User: The target is a Gcp-like domain-containing protein from the Parcubacteria group, possibly just one domain of it, and the binder is a nanobody.

Target sequence: MTLIIDLSKPEPKLVLKDGRKETASHSWAGLYQLSETLILEIDKFLKKNKLGLDDIGKIKVIASKESMVSTRIAKTVALGLKAKI

Starting design: QVQLQESGGGLVQAGGSLRLSCTVSGRIYLLYTNGWFRQAAGKGREFVAAMASSDGKTYHTDSVKGRFTISKDSAKNTMYLQMNSLKPEDTAVYYCAHAAGPELPLRVSDYDNWGQGTQVTVSS

Backbone model:
Amino acid sequence: MTLIIDLSKPEPKLVLKDGRKETASHSWAGLYQLSETLILEIDKFLKKNKLGLDDIGKIKVIASKESMVSTRIAKTVALGLKAKI
Amino acid sequence: QVQLQESGGGLVQAGGSLRLSCTVSGRIYLLYTNGWFRQAAGKGREFVAAMASSDGKTYHTDSVKGRFTISKDSAKNTMYLQMNSLKPEDTAVYYCAHAAGPELPLRVSDYDNWGQGTQVTVSS
């Protein structure tokens, strides 16, 4: 499974893909609060879909056009998650 | 799902020490809590200590605070309970447990997965 952290739109969006097929997505109002929200939203999203980190083989971040800081936060979180995989 | 197995129980004299181990395997959650509970003969399971995955924050019930210490070795996927200054009242079957979420829950019903238990007997 691939987890995508998509910051390209005004609301952050999490996407799960099995190969090229999107299996789930979730958006929330929190682009400028990612340091406070991102880990919690990822945890909730994976649990709602009955998945753990052990089900995630790849993590991708799509950069924000509006916030380089938000993109850096998401990339840092993604690196931390990849280390646990 | 999450699988747990305890070890390290046994017979010890009052004032002695034991270290319990809990090996954790299976599913890996981003946020979770691991805990220790105990059950004395004829009583319900009671909370002993817990540790959150996120920041390693711990909580110990008052009767063991200062004597028992929960810890982990992430490289070995193992949680520990160091038990010092043991009293006969500490005699129980000790269980390790896992809950999805970092909230340090205290109730048996909050924990989703359990080990088989290991007996600790403290003689006077």
């Amino acid at each position: 499974m691939t987890l995508i952290i998509d910051l390209s739109k005004p609301e952050p969006k999490l996407v799960l893909k099995d190969g090229r097929k999107e299996t789930a997505s979730h958006s929330w109002a929190g682009l400028y609060q990612l340091s406070e929200t991102l880990i919690l939203e990822i945890d909730k999203f994976l649990k709602k879909n009955k998945l753990g980190l052990d089900d995630i083989g790849k993590i991708k971040v799509i950069a924000s056009k509006e916030s380089m800081v938000s993109t850096r936060i998401a990339k840092t979180v993604a690196l931390g998650l990849k280390a646990k995989i | 799902q999450v699988q747990l197995q305890e070890s390290g129980g046994g017979l010890v004299q009052a004032g002695g020490s034991l270290r319990l181990s809990c090996t954790v395997s299976g599913r890996i959650y981003l946020l979770y809590t691991n805990g220790w509970f105990r059950q004395a003969a004829g009583k319900g399971r009671e909370f002993v200590a817990a540790m959150a995955s996120s920041d390693g924050k711990t909580y110990h019930t008052d009767s063991v605070k200062g004597r028992f210490t929960i810890s982990k070795d992430s490289a070995k996927n193992t949680m520990y309970l160091q038990m010092n200054s043991l009293k006969p009242e500490d005699t129980a079957v000790y269980y390790c447990a896992h809950a999805a979420g970092p909230e340090l829950p205290l109730r048996v019903s909050d924990y989703d997965n359990w080990g088989q238990g290991t007996q600790v007997t403290v003689s006077s």

How does this design sit on the target?

Reply: All structures and binding effects here come from computation, not measurement. Residues are numbered sequentially along each chain, without an antibody numbering scheme.

The nanobody binds through CDR1. Its R27 forms salt bridges with target D54 and D55, hydrogen bonds to the K50 backbone and lies against L51 and G52. The backbone of binder I28 hydrogen bonds to target D54 and the L53 backbone, while binder Y29 rests on target K47. Binder L30 nestles among target I39, I42, D43, L53 and L81. Binder L31 touches target I39 and D43, and its backbone hydrogen bonds to D43 and K47.

User: What does Y29T do in the first round?

Reply: Predicted binding is much weaker. The tyrosine lies against target K47, and with threonine the nanobody has no reliable pose. A short, branched side chain probably cannot cover the lysine's hydrocarbon stem as the ring does. The starting design remains the best design so far.

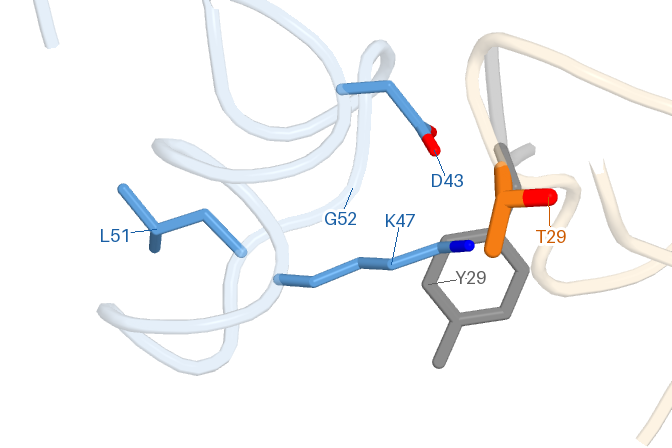
Y29T near target D43, K47, L51 and G52, with the old side chain gray, the new one orange and target residues blue. Throughout, dashed lines are the polar contacts of just the one model drawn; only those that persist from model to model count as bonds in the text.

User: What about I28S, next door?

Reply: The modelled interface deteriorates, so I28 stays. Serine keeps the backbone hydrogen bonds to target L53 and D54 and still touches D54. The losses fall on its neighbors: binder R27 leaves target L51, Y29 leaves K47, and L31 loses its hydrogen bond to K47. This suggests that a larger side chain at 28 helps hold the loop in shape.

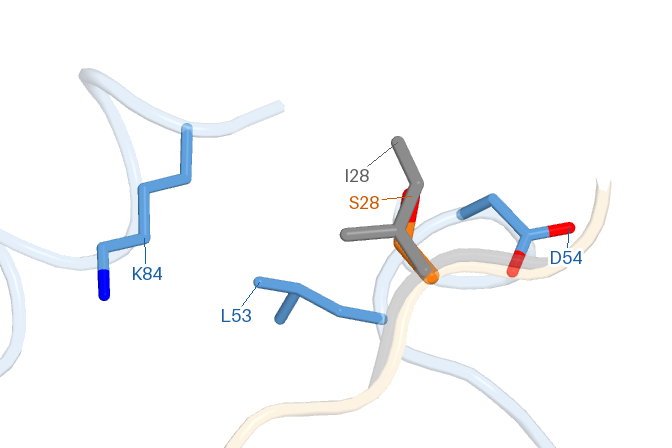
I28S with target L53, D54 and K84.

User: And Y29M?

Reply: Predicted affinity falls sharply, and the mutation is dropped. Where tyrosine leans on target K47, methionine leaves the binder without a dependable placement. It is longer than threonine and hydrophobic, but a flexible chain may be a poor substitute for a rigid ring.

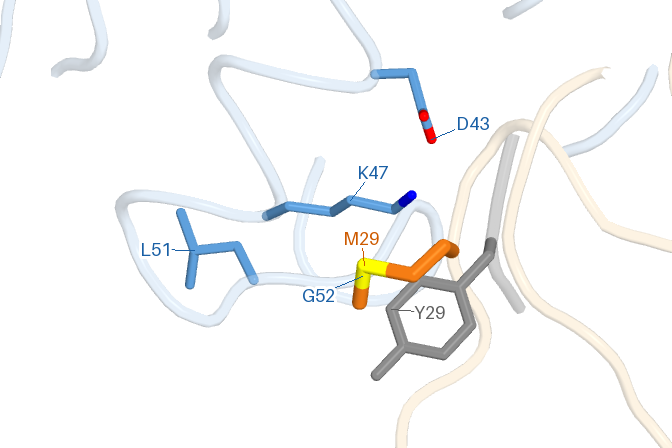
Y29M with target D43, K47, L51 and G52.

User: How does R27Y fare?

Reply: It makes predicted binding far weaker, with no convincing pose. Arginine pairs with target D54 and D55 and hydrogen bonds to the K50 backbone. Tyrosine has no positive charge to offer those aspartates, a likely reason for the loss. R27 stays.

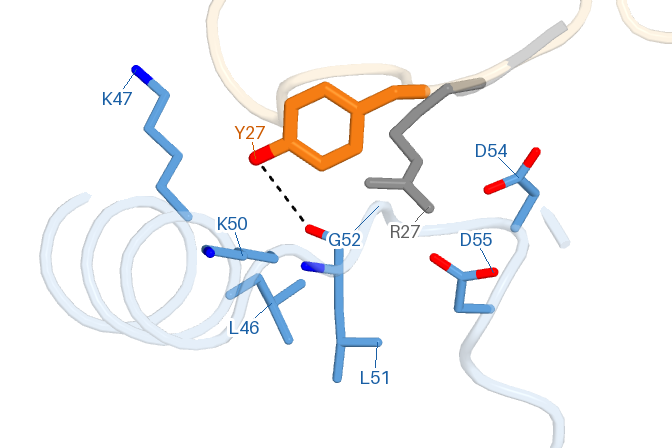
R27Y with target K47, K50, L51, G52, D54 and D55.

User: What happens with L31M?

Reply: The modelled interface deteriorates badly, so L31 is retained. Leucine sits against target I39 and D43, with its backbone bonded to D43 and K47, whereas the methionine variant cannot be placed with confidence. Both are hydrophobic, so leucine's branched shape may be what positions that backbone.

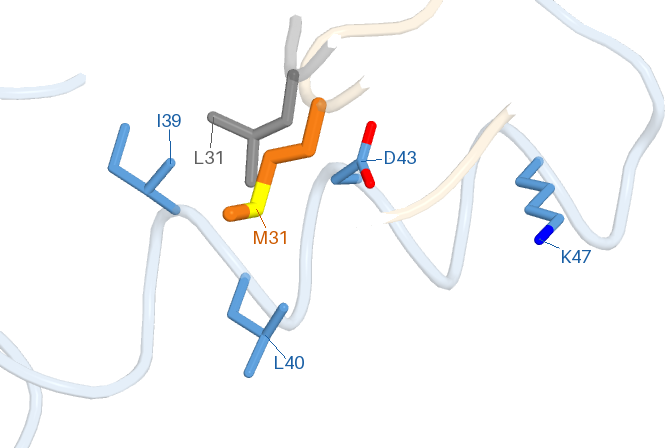
L31M with target I39, L40, D43 and K47.

User: What does R27Q give?

Reply: Predicted affinity falls, and the mutation is not kept. Glutamine makes no lasting contact with the target, giving up arginine's salt bridges to D54 and D55 and its hold on the K50 to G52 loop. It can donate hydrogen bonds, but it is shorter and neutral, which points to a need for reach and charge.

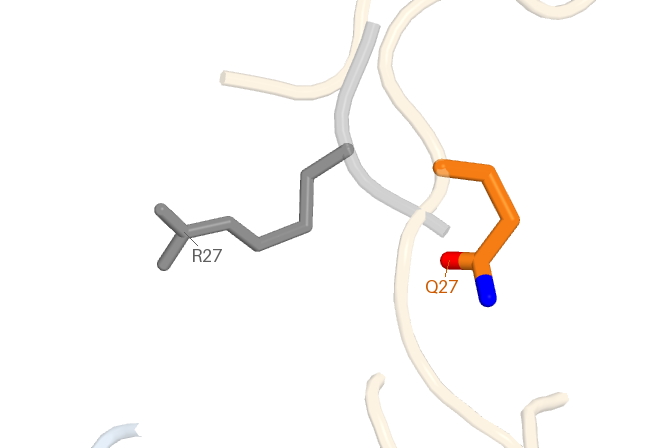
R27Q, with the old binder laid onto the new pose and no target residue close enough to draw.

User: And I28R?

Reply: Predicted binding is essentially unchanged. The arginine keeps the backbone hydrogen bond to target L53, now also rests against that residue, and adds a salt bridge to D54 and a hydrogen bond to the K84 backbone. Elsewhere, binder P102 meets target L40 and binder R27 settles against K50.

However, position 28 loses its backbone bond to target D54, and R27 loses its D54 salt bridge, its K50 hydrogen bond and its L51 contact. The two arginines seem to compete for one aspartate, so gains and losses may cancel. I28 stays.

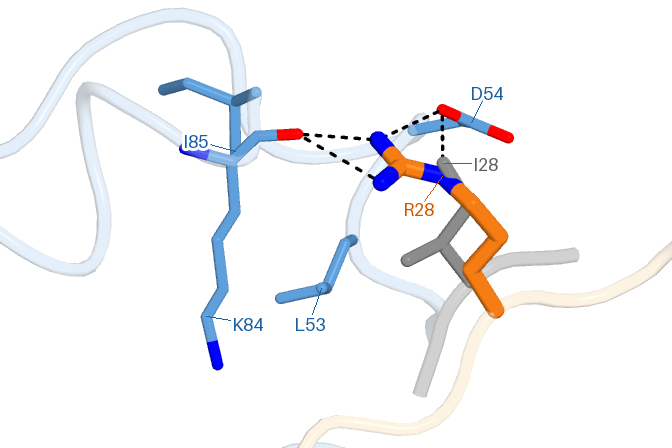
I28R with target L53, D54, K84 and I85.

User: What comes of L31W?

Reply: A steep fall in predicted affinity, so it is discarded. Leucine's fit against target I39 and D43 gives way to an uncertain pose. The large indole plausibly crowds a spot where the binder's backbone must come close to the target helix.

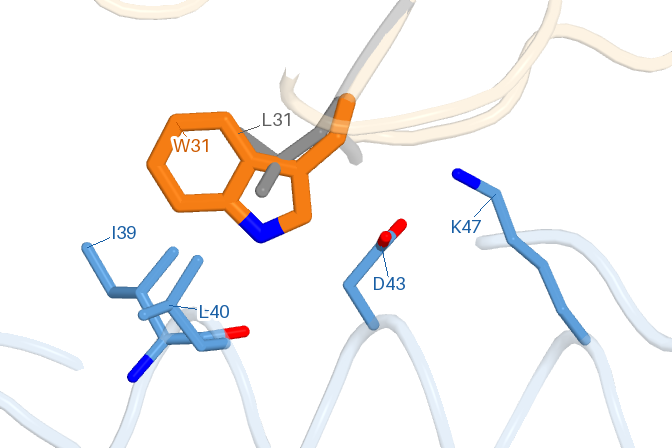
L31W laid onto the earlier design's pose, with target I39, L40, D43 and K47.

User: How about L31E?

Reply: Predicted binding is again much weaker, and no trustworthy pose emerges. Glutamate would put a negative charge where leucine touches the hydrophobic I39 and acidic D43 of the target, probably suiting neither. Since methionine and tryptophan also fare badly, charge is unlikely to be the whole story. L31 remains.

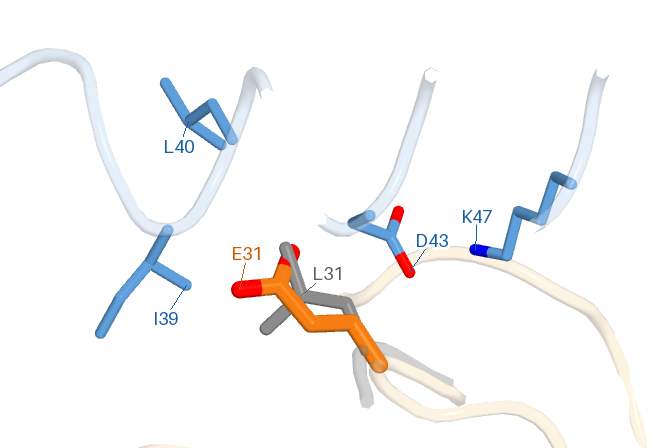
L31E laid onto the earlier design's pose, with target I39, L40, D43 and K47.

User: What does R27F+I28T+L31F do?

Reply: The modelled interface deteriorates severely, leaving no credible pose. The combination removes the charge facing target D54 and D55, shrinks the side chain beside D54 and puts a ring against I39 and D43. No single mutation can be blamed. The starting design is still the best design so far.

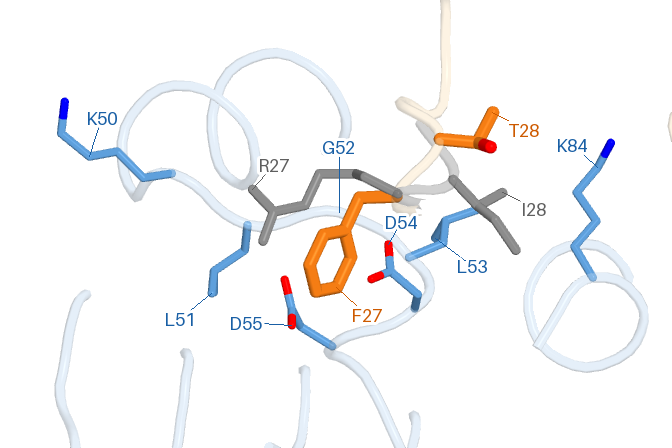
R27F and I28T laid onto the earlier design's pose, with target K50 through D55 and K84.

User: What about G101R, in CDR3?

Reply: Predicted binding is stronger, and this becomes the best design so far. Glycine only grazes target K47, and arginine does the same, so the contacts do not explain the gain. Replacing a flexible glycine might steady CDR3, but that is conjecture.

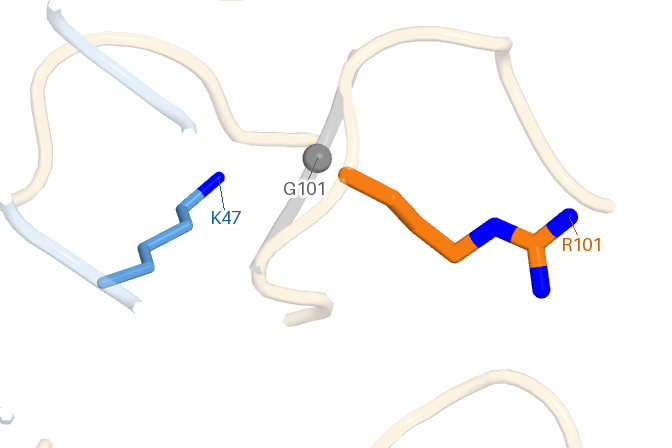
G101R with target K47.

User: With R101 in place, how does R27Y fare?

Reply: Predicted affinity drops heavily here too. In this design, binder R27 pairs with target D55 and holds the K50 to G52 loop, while tyrosine yields no reliable pose. The CDR3 mutation apparently does not relieve the need for arginine at 27, which stays.

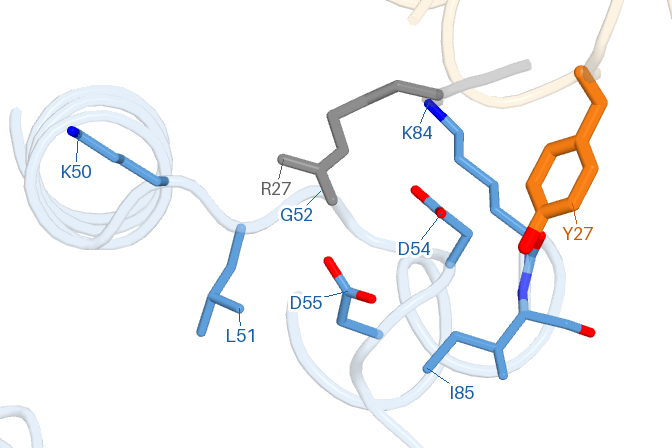
R27Y laid onto the earlier design's pose, with target K50, L51, G52, D54, D55 and K84.

User: And Y29F?

Reply: Predicted binding is far weaker, so Y29 is kept. Phenylalanine has a ring that could lie on target K47, yet the pose becomes uncertain. A ring alone therefore seems insufficient. The hydroxyl appears to matter, although tyrosine shows no hydrogen bond to the target that would explain why.

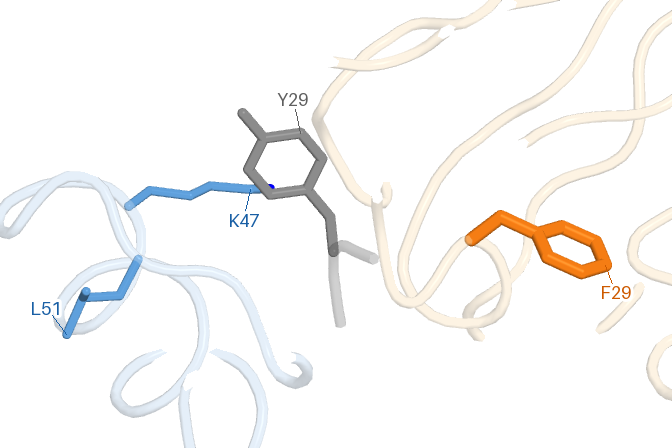
Y29F laid onto the earlier design's pose, with target K47 and L51.

User: What does L30I do?

Reply: The modelled interface improves, making G101R+L30I the best design so far. Isoleucine keeps leucine's contacts with target I42, D43, L53 and L81 but no longer touches I39. The gain thus comes without any new partner for this residue. Branching closer to the backbone may fit this largely hydrophobic pocket better or steady the loop.

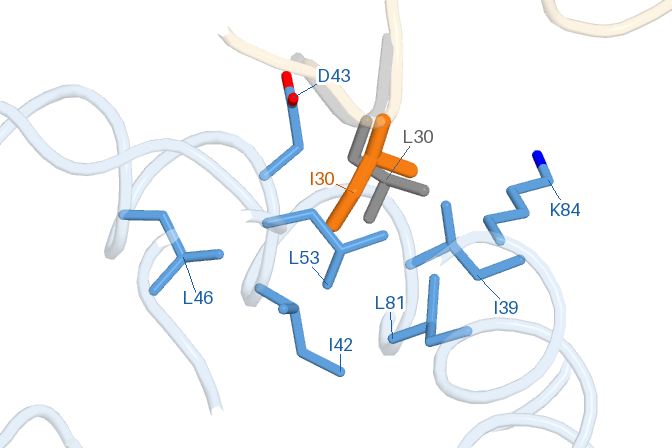
L30I with target I39, I42, D43, L46, L53, L81 and K84.

User: How does Y29R turn out?

Reply: Predicted affinity falls a long way, and tyrosine stays. Its contact with target K47 is replaced by no dependable pose at all. Arginine could repel that lysine, but neutral replacements fare badly too, so losing tyrosine itself is the likelier common cause.

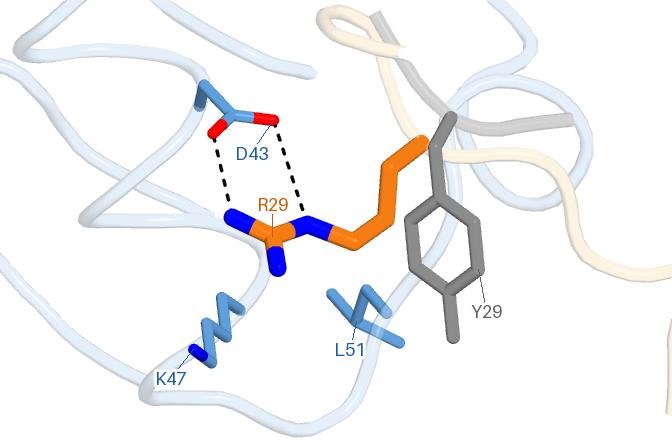
Y29R with target D43, K47 and L51.

User: And Y29R+I30V+L31V?

Reply: Predicted binding is much weaker, the binder's placement is unresolved, and the set is dropped. Valines offer less surface than I30 in its pocket or L31, which in the best design so far touches target I39, L40 and D43. But Y29R alone already causes a large loss, so this round cannot judge either valine.

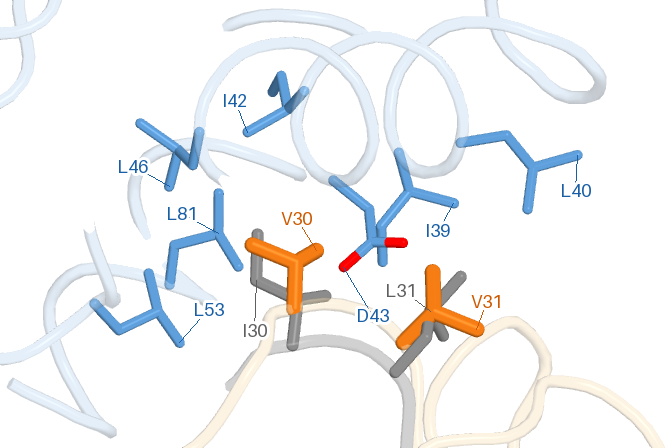
I30V and L31V with target I39, L40, I42, D43, L46, L53 and L81.

User: What happens with R27W?

Reply: The modelled interface deteriorates greatly, so R27 is retained. Tryptophan only brushes target K50, G52, D54 and D55, without arginine's salt bridge to D55 or hydrogen bond to K50. Binder I30 also loses touch with target L53. Bulk apparently cannot replace charge, and the disturbance seems to spread along CDR1.

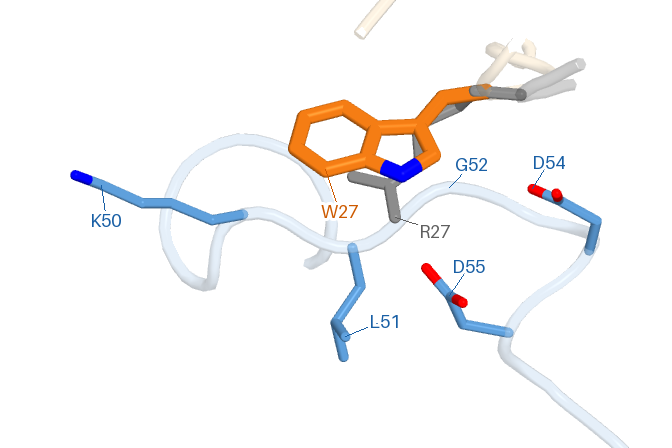
R27W with target K50, L51, G52, D54 and D55.

User: What does S54G+A99S+P105V do?

Reply: Predicted affinity rises, and all three mutations are carried forward. Binder position 54 is in CDR2, and 99 and 105 are in CDR3. None makes a persistent target contact before or after, so direct contacts do not account for the gain. Altered loop flexibility is possible, but no mutation can be credited individually.

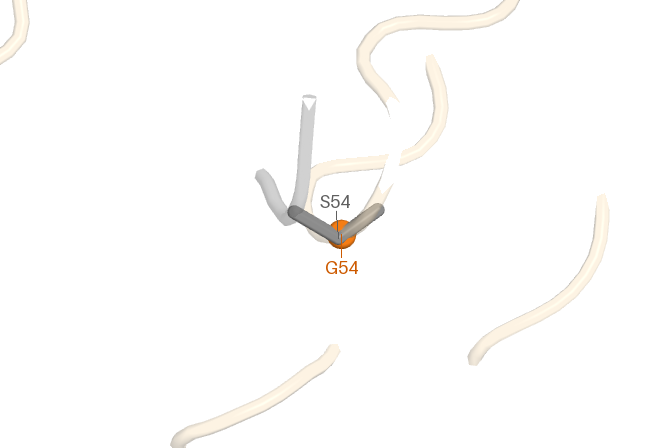
S54G in the binder, with no target residue close enough to draw.

User: Which design is best overall?

Reply: The one carrying L30I+S54G+A99S+G101R+P105V. Its predicted binding is far stronger than the starting design's, and its interface is modelled with confidence.

Final design: QVQLQESGGGLVQAGGSLRLSCTVSGRIYILYTNGWFRQAAGKGREFVAAMASGDGKTYHTDSVKGRFTISKDSAKNTMYLQMNSLKPEDTAVYYCAHSARPELVLRVSDYDNWGQGTQVTVSS

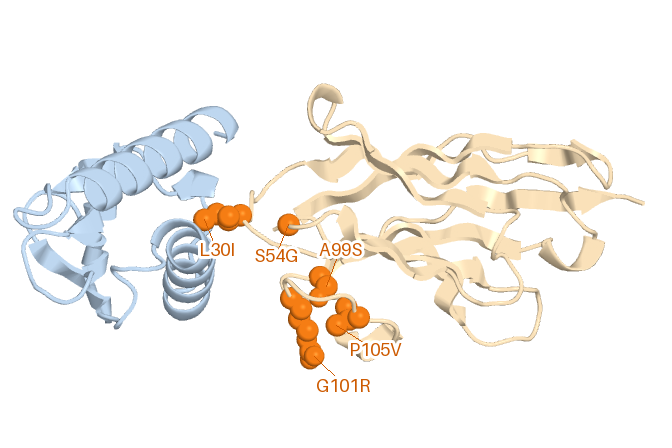
The whole final complex, with the target pale blue, the binder pale orange and side chains that differ from the start as orange spheres.

User: So what does this target want from a binder?

Reply: The predictions favor an interface carried by CDR1 positions 27 to 31. Position 27 needs a long, positive side chain, arginine, to pair with target D54 and D55 and reach the K50 backbone. Position 28 bonds to target L53 and D54 through its backbone, and accepts isoleucine or arginine better than serine. Position 29 wants tyrosine against target K47. Position 30 prefers isoleucine to leucine in the pocket of target I42, D43, L53 and L81. Position 31 wants leucine against target I39, L40 and D43, with its backbone bonded to D43 and K47.

CDR3 adds a backbone hydrogen bond from A100 to target K47 in the final design. The predictions also favor R101 and the combination of G54, S99 and V105 in the binder, for reasons the contacts leave open. They argue against neutral or aromatic residues at 27, against replacing Y29 even with phenylalanine, and against flexible, bulky or acidic substitutes for L31.